Scientist: The target is translation initiation factor IF-1.

Target sequence: MPKSDVIEVEAIVKAALPNAMFRLEIETGQRKHEIIGHISGKMRRNYIRITPGDKVLVQLSPYDLTKGRIVFRQR

Starting binder: MTEADRELVRRIVAVARRAGMKTPDELQAALEEGMREGRTPLEKLFLAHEIITELASSDEALRRRLLRMLFEWYKANR

Co-folded model of the target and the binder:
Amino acid sequence: MPKSDVIEVEAIVKAALPNAMFRLEIETGQRKHEIIGHISGKMRRNYIRITPGDKVLVQLSPYDLTKGRIVFRQR
Amino acid sequence: MTEADRELVRRIVAVARRAGMKTPDELQAALEEGMREGRTPLEKLFLAHEIITELASSDEALRRRLLRMLFEWYKANR
């Protein structure tokens, strides 16, 4: 997808899943939305570890907000 | 709903009607509730996305077009 077609949001990692995927939580005010995120190839190649409790930046697709691409681990 | 929210709903429903959607009044009512005052733009994005995905599930081209309109609204109003 072109970069202009994605939205970046903050999420909290809730659990690690197989295949470098993670259950993430996005808080939108009074509601919390759970999505599945996968780490970017760049993060995988650089051995960035993600653990529950970490705050991450996630790119969302307009066509499926239940899935996202983790592009940055915030501290 | 803010003025931008009303405009988005109006445009989405108009596109759906032109595409021959059988339940455009249901789409309108659900979006108006999902985008009610007091919700953040991100919350509105998630709720509207769910509504469009469910109600336009049988028409992929329409669904994708409406979701693109929603994402553009979010980028302009977040």

Colleague: All structures and binding effects here are predictions from modelled interfaces, not measurements.

Scientist: Binder Arg64, in helix 4, rests against target Tyr63. What does R64Q do?

Colleague: It is predicted to be damaging. Gln64 still reaches Tyr63, but a neutral amide may suit the aromatic ring less than arginine's flat, charged tip.

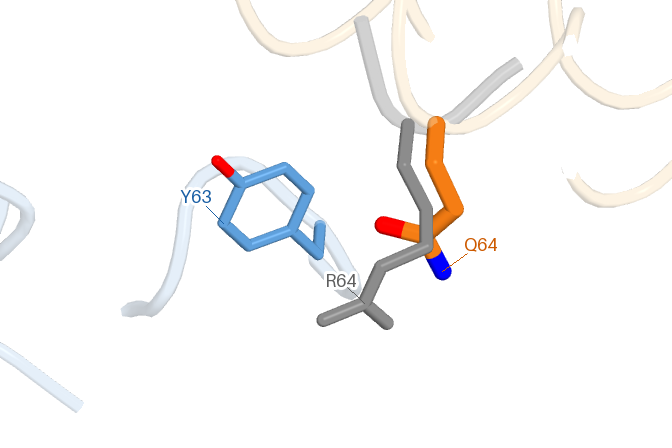
R64Q beside target Tyr63, with the old side chain gray, the new one orange and target residues blue. Each close-up shows one of several predicted models, with close polar atoms joined by dashes; a bond that most other predictions lack is treated as absent in the text.

Scientist: And Y74E? Binder Tyr74 lies against Ile7 on a target strand.

Colleague: That mutant is less likely to bind, by the model. Glu74 keeps the contact, and binder Arg78 gains a hydrogen bond to target Val6's backbone, but a carboxylate is probably a poor cover for greasy isoleucine.

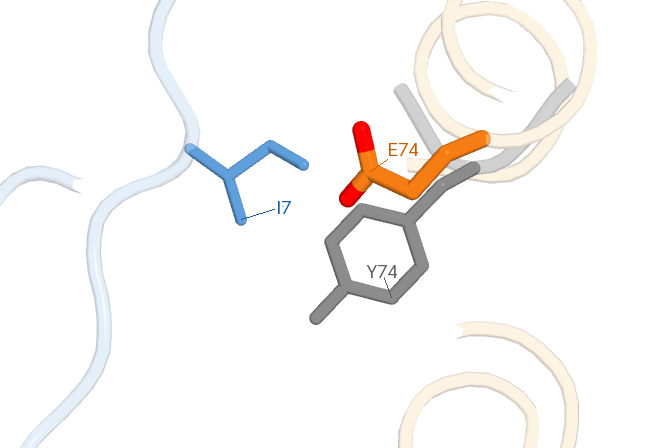
Y74E near target Ile7.

Scientist: In helix 3, binder Leu42 meets target Val9 and Thr28. How does L42H fare?

Colleague: The prediction is severely damaging, with no reliable placement for the binder. Perhaps a rigid, polar ring cannot fill leucine's nonpolar niche.

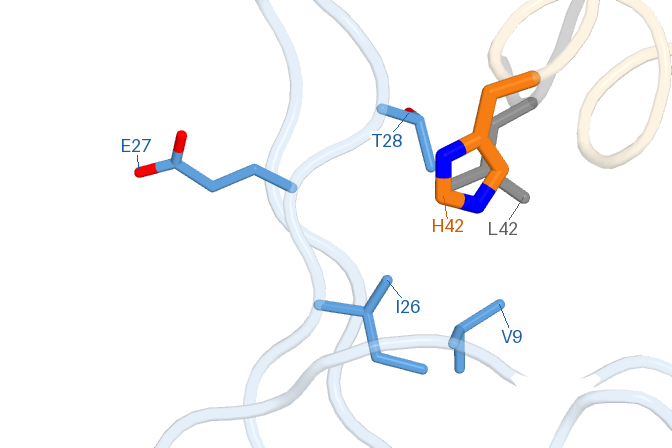
L42H with target Val9, Ile26, Glu27 and Thr28.

Scientist: Its neighbour Glu43 touches target Thr28 and Arg31. What about E43H?

Colleague: By the model, binding becomes less likely. His43 retains Thr28 but loses Arg31, suggesting that a negative charge belongs beside that arginine.

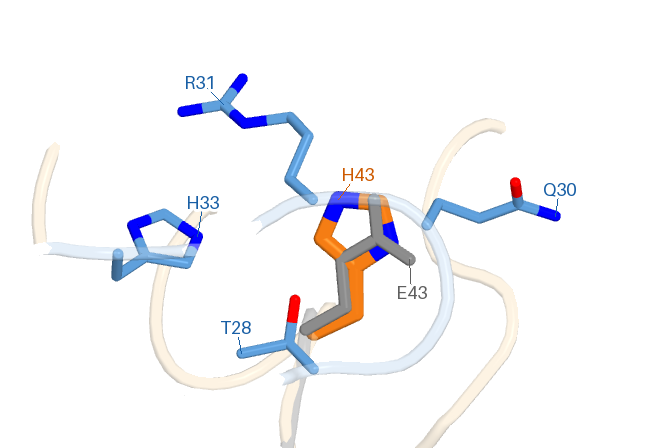
E43H with target Thr28, Gln30, Arg31 and His33.

Scientist: Consider E43Q+F71V+R78Q. Besides Glu43, this replaces binder Phe71, which covers target Ile7, Pro62 and Leu65, and Arg78, which grazes Ile7.

Colleague: The combination is predicted to be very damaging. Gln43 loses Arg31, Val71 loses Leu65, and Gln78 has no lasting contact. Lost charge and lost nonpolar bulk could both matter.

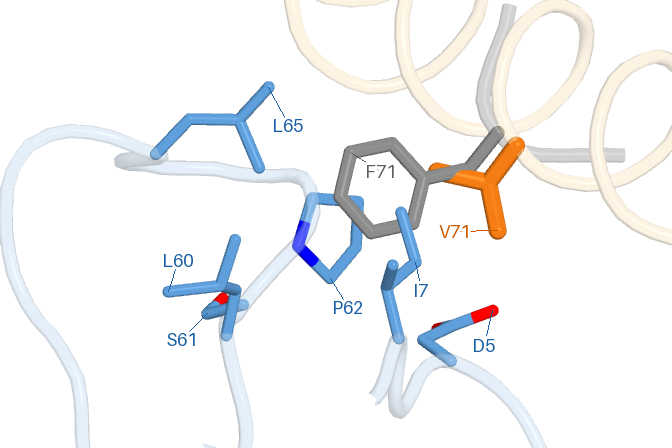
F71V among target Asp5, Ile7, Pro62 and Leu65.

Scientist: What of L45R+H49R+R68K? Binder Leu45 touches target Leu65. His49 contacts target Asp64 and Leu65 and hydrogen-bonds to Pro62's backbone, while Arg68 forms a salt bridge with target Asp5.

Colleague: This mutant is far less likely to bind, by the model, and its pose is uncertain. Crowding arginines against Leu65 may be costly, though no substitution can be singled out.

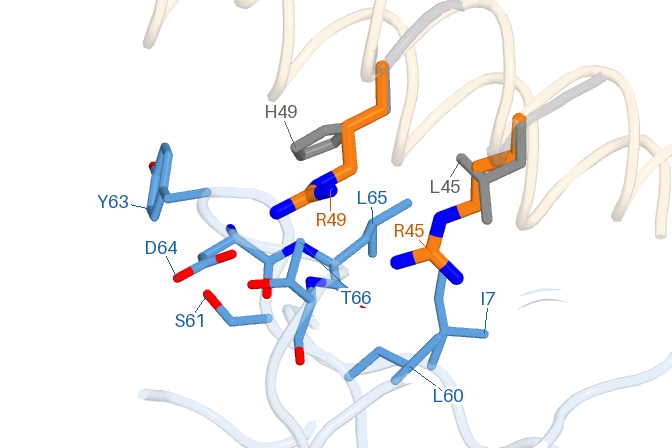
H49R and L45R, laid onto the earlier design's pose, near target Ile7, Asp64 and Leu65.

Scientist: How about E43V+R64Q+L67F? Binder Glu43 adjoins target Thr28 and Arg31, and both Arg64 and Leu67 lean on target Tyr63.

Colleague: Together they are predicted to be damaging. Gln64 and Phe67 only brush Tyr63. Val43 keeps its neighbours and adds target Gln30, to which the binder's loop gains backbone hydrogen bonds. However, binder Thr40 and His49 lose their bonds to the target backbone, so the binder may sit differently.

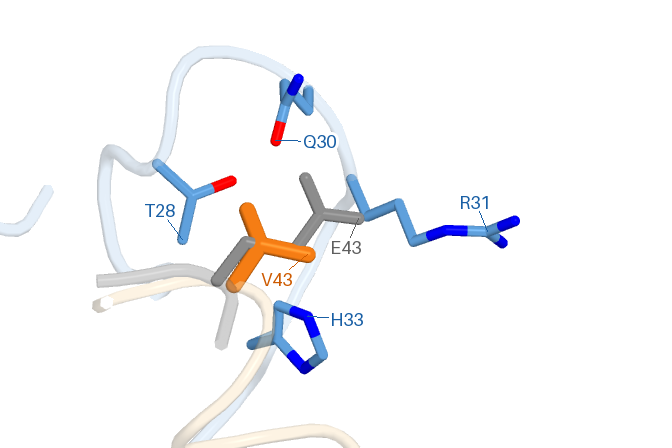
E43V with target Thr28, Gln30, Arg31 and His33.

Scientist: Binder Leu45 touches just target Leu65. What happens with L45Y?

Colleague: It is predicted to be advantageous and becomes the incumbent. Tyr45 spans target Ile7 and Leu65. The broader ring plausibly buries more nonpolar surface, outweighing the loss of binder Thr40's bond to target Thr28 and binder His49's contact with target Asp64.

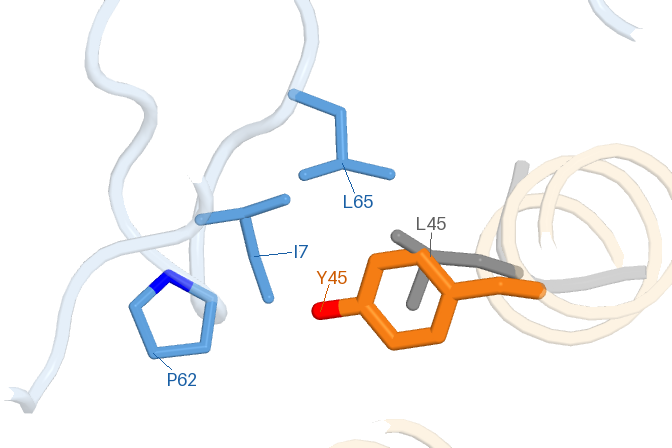
L45Y with target Ile7, Pro62 and Leu65.

Scientist: Binder Phe71 now covers target Asp5, Val6, Ile7 and Pro62. And F71V alone?

Colleague: The model makes it less likely to bind than the incumbent. Val71 loses Val6, although binder Lys75 gains a hydrogen bond to target Ser4's backbone. Valine seems too small for this patch.

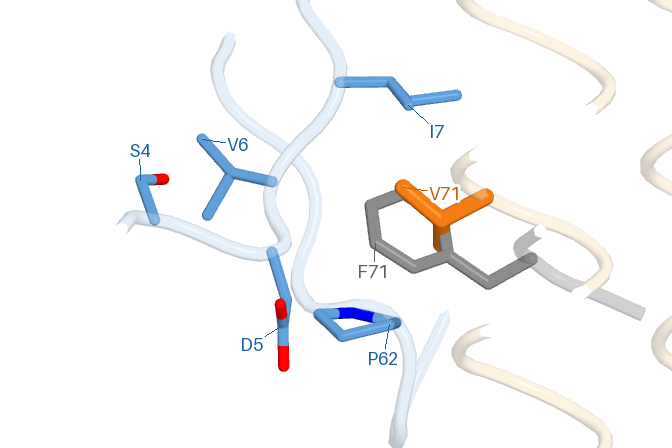
F71V beside target Asp5, Val6, Ile7 and Pro62.

Scientist: Binder Phe46 nestles among target Ile26, Thr28, His33 and Leu65. What does F46M do?

Colleague: It is predicted to be severely damaging. Met46 touches the same residues, so contacts alone don't explain it. A flat, rigid ring may fill this site better than a flexible chain.

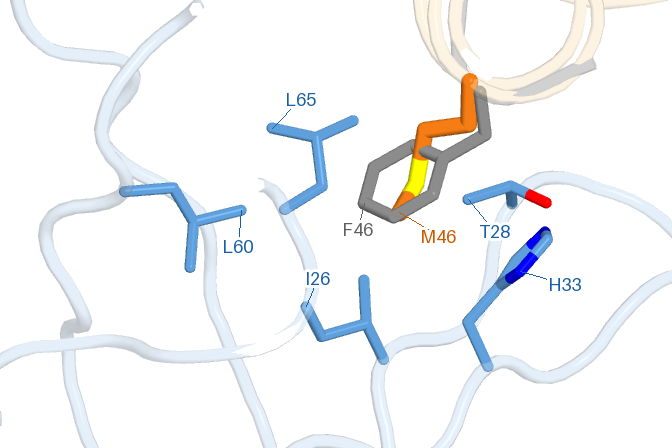
F46M among target Ile26, Thr28, His33, Leu60 and Leu65.

Scientist: Arg39, in a binder loop, sits close to target Arg31. What about R39T?

Colleague: That mutant is more likely to bind, by the model, and takes over as incumbent. Thr39 touches target Gln30, and binder Glu37 forms a salt bridge with Arg31. Binder Thr40 and Glu43 both hydrogen-bond to target Thr28's backbone. Removing repulsion between the arginines probably lets the loops settle together.

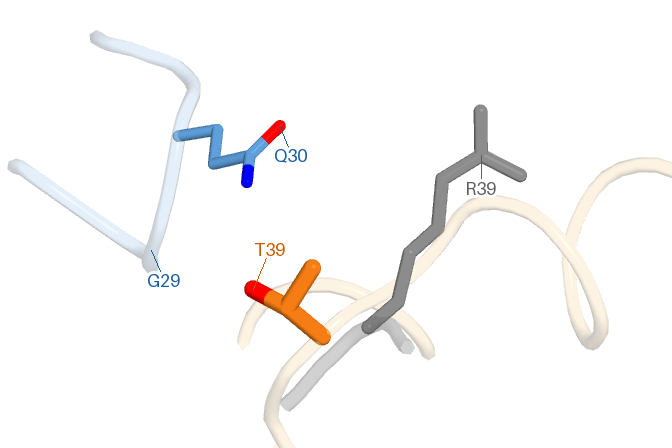
R39T near target Gly29 and Gln30.

Scientist: And K22P? Binder Lys22 is a loop residue with no persistent target contact.

Colleague: It is predicted to be tolerated, with essentially no change, so the incumbent stays. Pro22 also lies clear of the target, and the loop apparently accepts its rigidity.

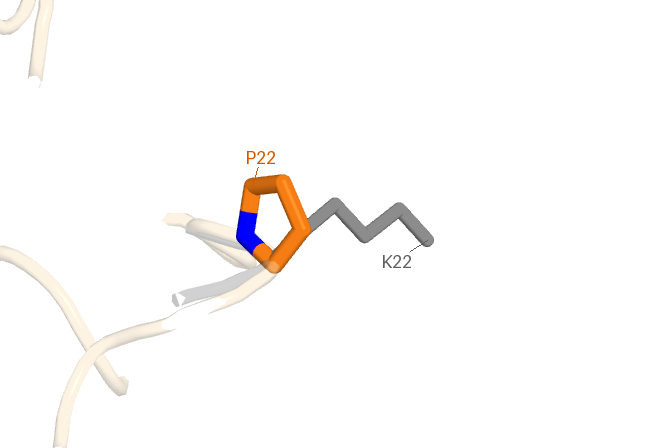
K22P, with no target residue close enough to draw.

Scientist: What about A4S+E33R+R63A? These binder positions, in helices 1, 2 and 4, make no regular contact with the target.

Colleague: The set is predicted to be advantageous, and all three pass into the new incumbent. The replacements stay off the interface too, so contacts offer no explanation, and none earns individual credit.

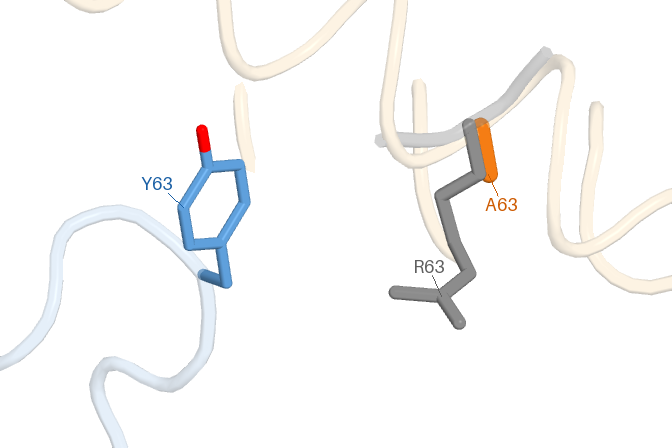
Binder substitution R63A, with target Tyr63.

Scientist: Take F46Q+L47M+R64Q. Binder Phe46 touches target Thr28, His33, Leu60 and Leu65, while Leu47 meets target Arg31 and Arg64 meets target Tyr63.

Colleague: Binding is much less likely, by the model, which finds no dependable arrangement. A polar amide in Phe46's largely nonpolar site is a reasonable suspect, but R64Q was already unfavorable alone, and the effects cannot be separated.

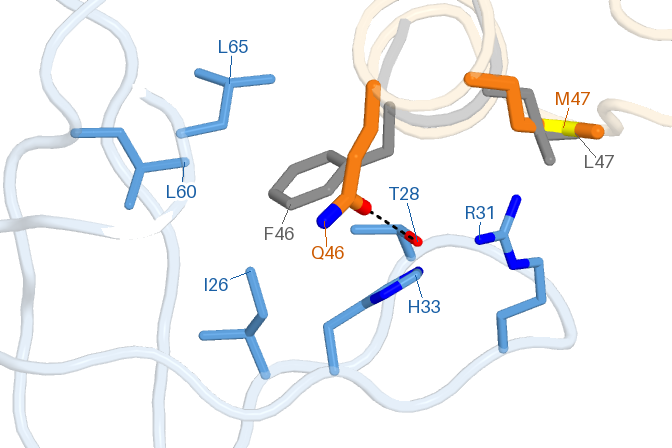
F46Q and L47M near target Thr28, Arg31, His33, Leu60 and Leu65.

Scientist: How does F71Y fare, where binder Phe71 lies over target Asp5, Val6, Ile7 and Pro62?

Colleague: It is predicted to be tolerated, about level with the incumbent, which keeps phenylalanine. Tyr71 holds Asp5, Ile7 and Pro62 and hydrogen-bonds to Val6's backbone. The ring seems to matter, with the hydroxyl adding little.

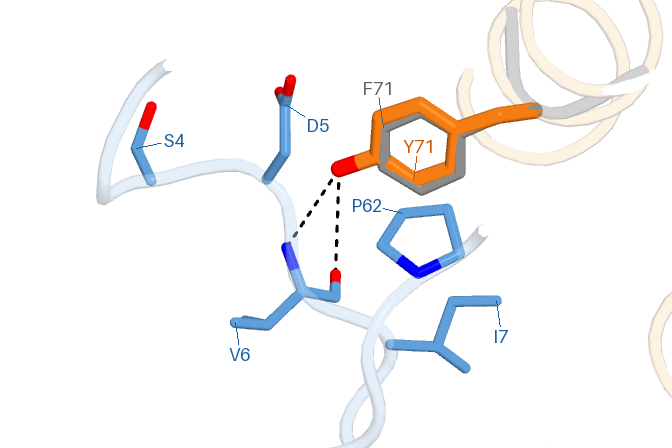
F71Y beside target Asp5, Val6, Ile7 and Pro62.

Scientist: And T39R+Y45L+F71Q? Binder Thr39 touches target Gln30. Tyr45 covers target Ile7 and Leu65 and now bonds to Pro62's backbone, while Phe71 occupies that same Asp5-to-Ile7 patch beside Pro62.

Colleague: The prediction is very damaging. Arg39 still touches Gln30, but Leu45 keeps only Leu65, and binder Glu43 loses its hydrogen bonds to the target's Gln30 and Arg31 backbone. Gln71 trades Asp5 and Val6 for Leu65 and a bond to Pro62, and binder Lys75 pairs with Asp5. Those gains apparently cannot offset reversing two favorable substitutions and removing another ring.

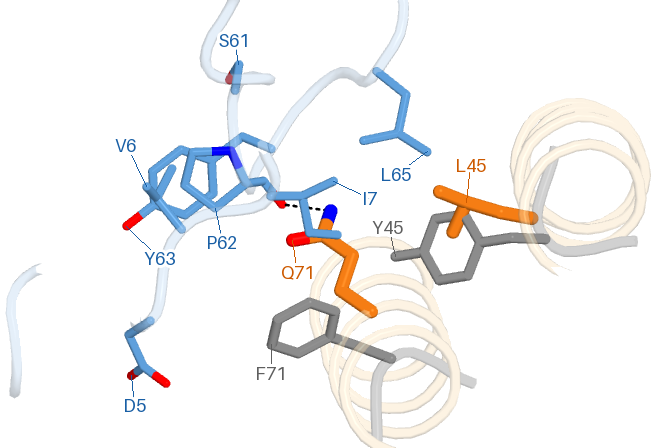
F71Q and Y45L with target Asp5, Val6, Ile7, Pro62 and Leu65.

Scientist: Which design comes out best overall?

Colleague: The one carrying A4S+E33R+R39T+L45Y+R63A. By the model, it is far more likely to bind than the start, and its interface is confidently predicted.

Final sequence: MTESDRELVRRIVAVARRAGMKTPDELQAALERGMREGTTPLEKYFLAHEIITELASSDEALARRLLRMLFEWYKANR

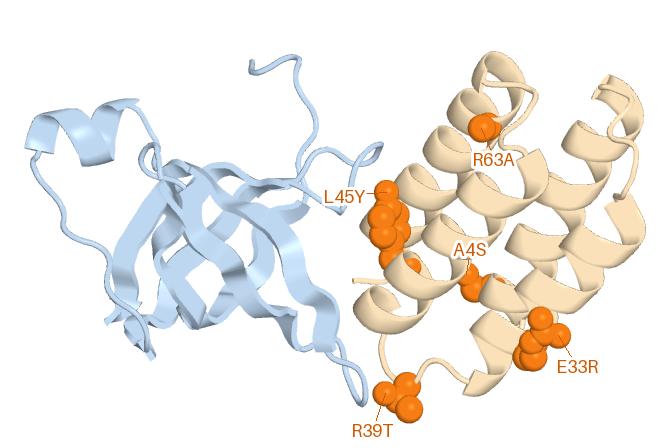
The whole final complex, target pale blue and binder pale orange, with side chains that differ from the start as orange spheres.

Scientist: So what does this target want from a binder?

Colleague: The predictions favor a nonpolar, aromatic-rich core. On the binder, that means leucine at 42 against target Val9, phenylalanine at 46 beside target His33 and Leu65, and tyrosine at 45 across target Ile7 and Leu65. Phenylalanine or tyrosine at 71 and tyrosine at 74 add cover for Ile7.

At the rim, they favor binder Glu37 and Glu43 facing target Arg31, a small neutral residue at 39, and Arg64 against target Tyr63. Binder His49, Leu67 and Arg68 also make contacts, though they were changed only in combinations.

They disfavor shrinking the aromatics, putting histidine at 42 or glutamate at 74, and bringing positive charge near target Arg31. Extra hydrogen bonds do not appear to make up for lost nonpolar fit.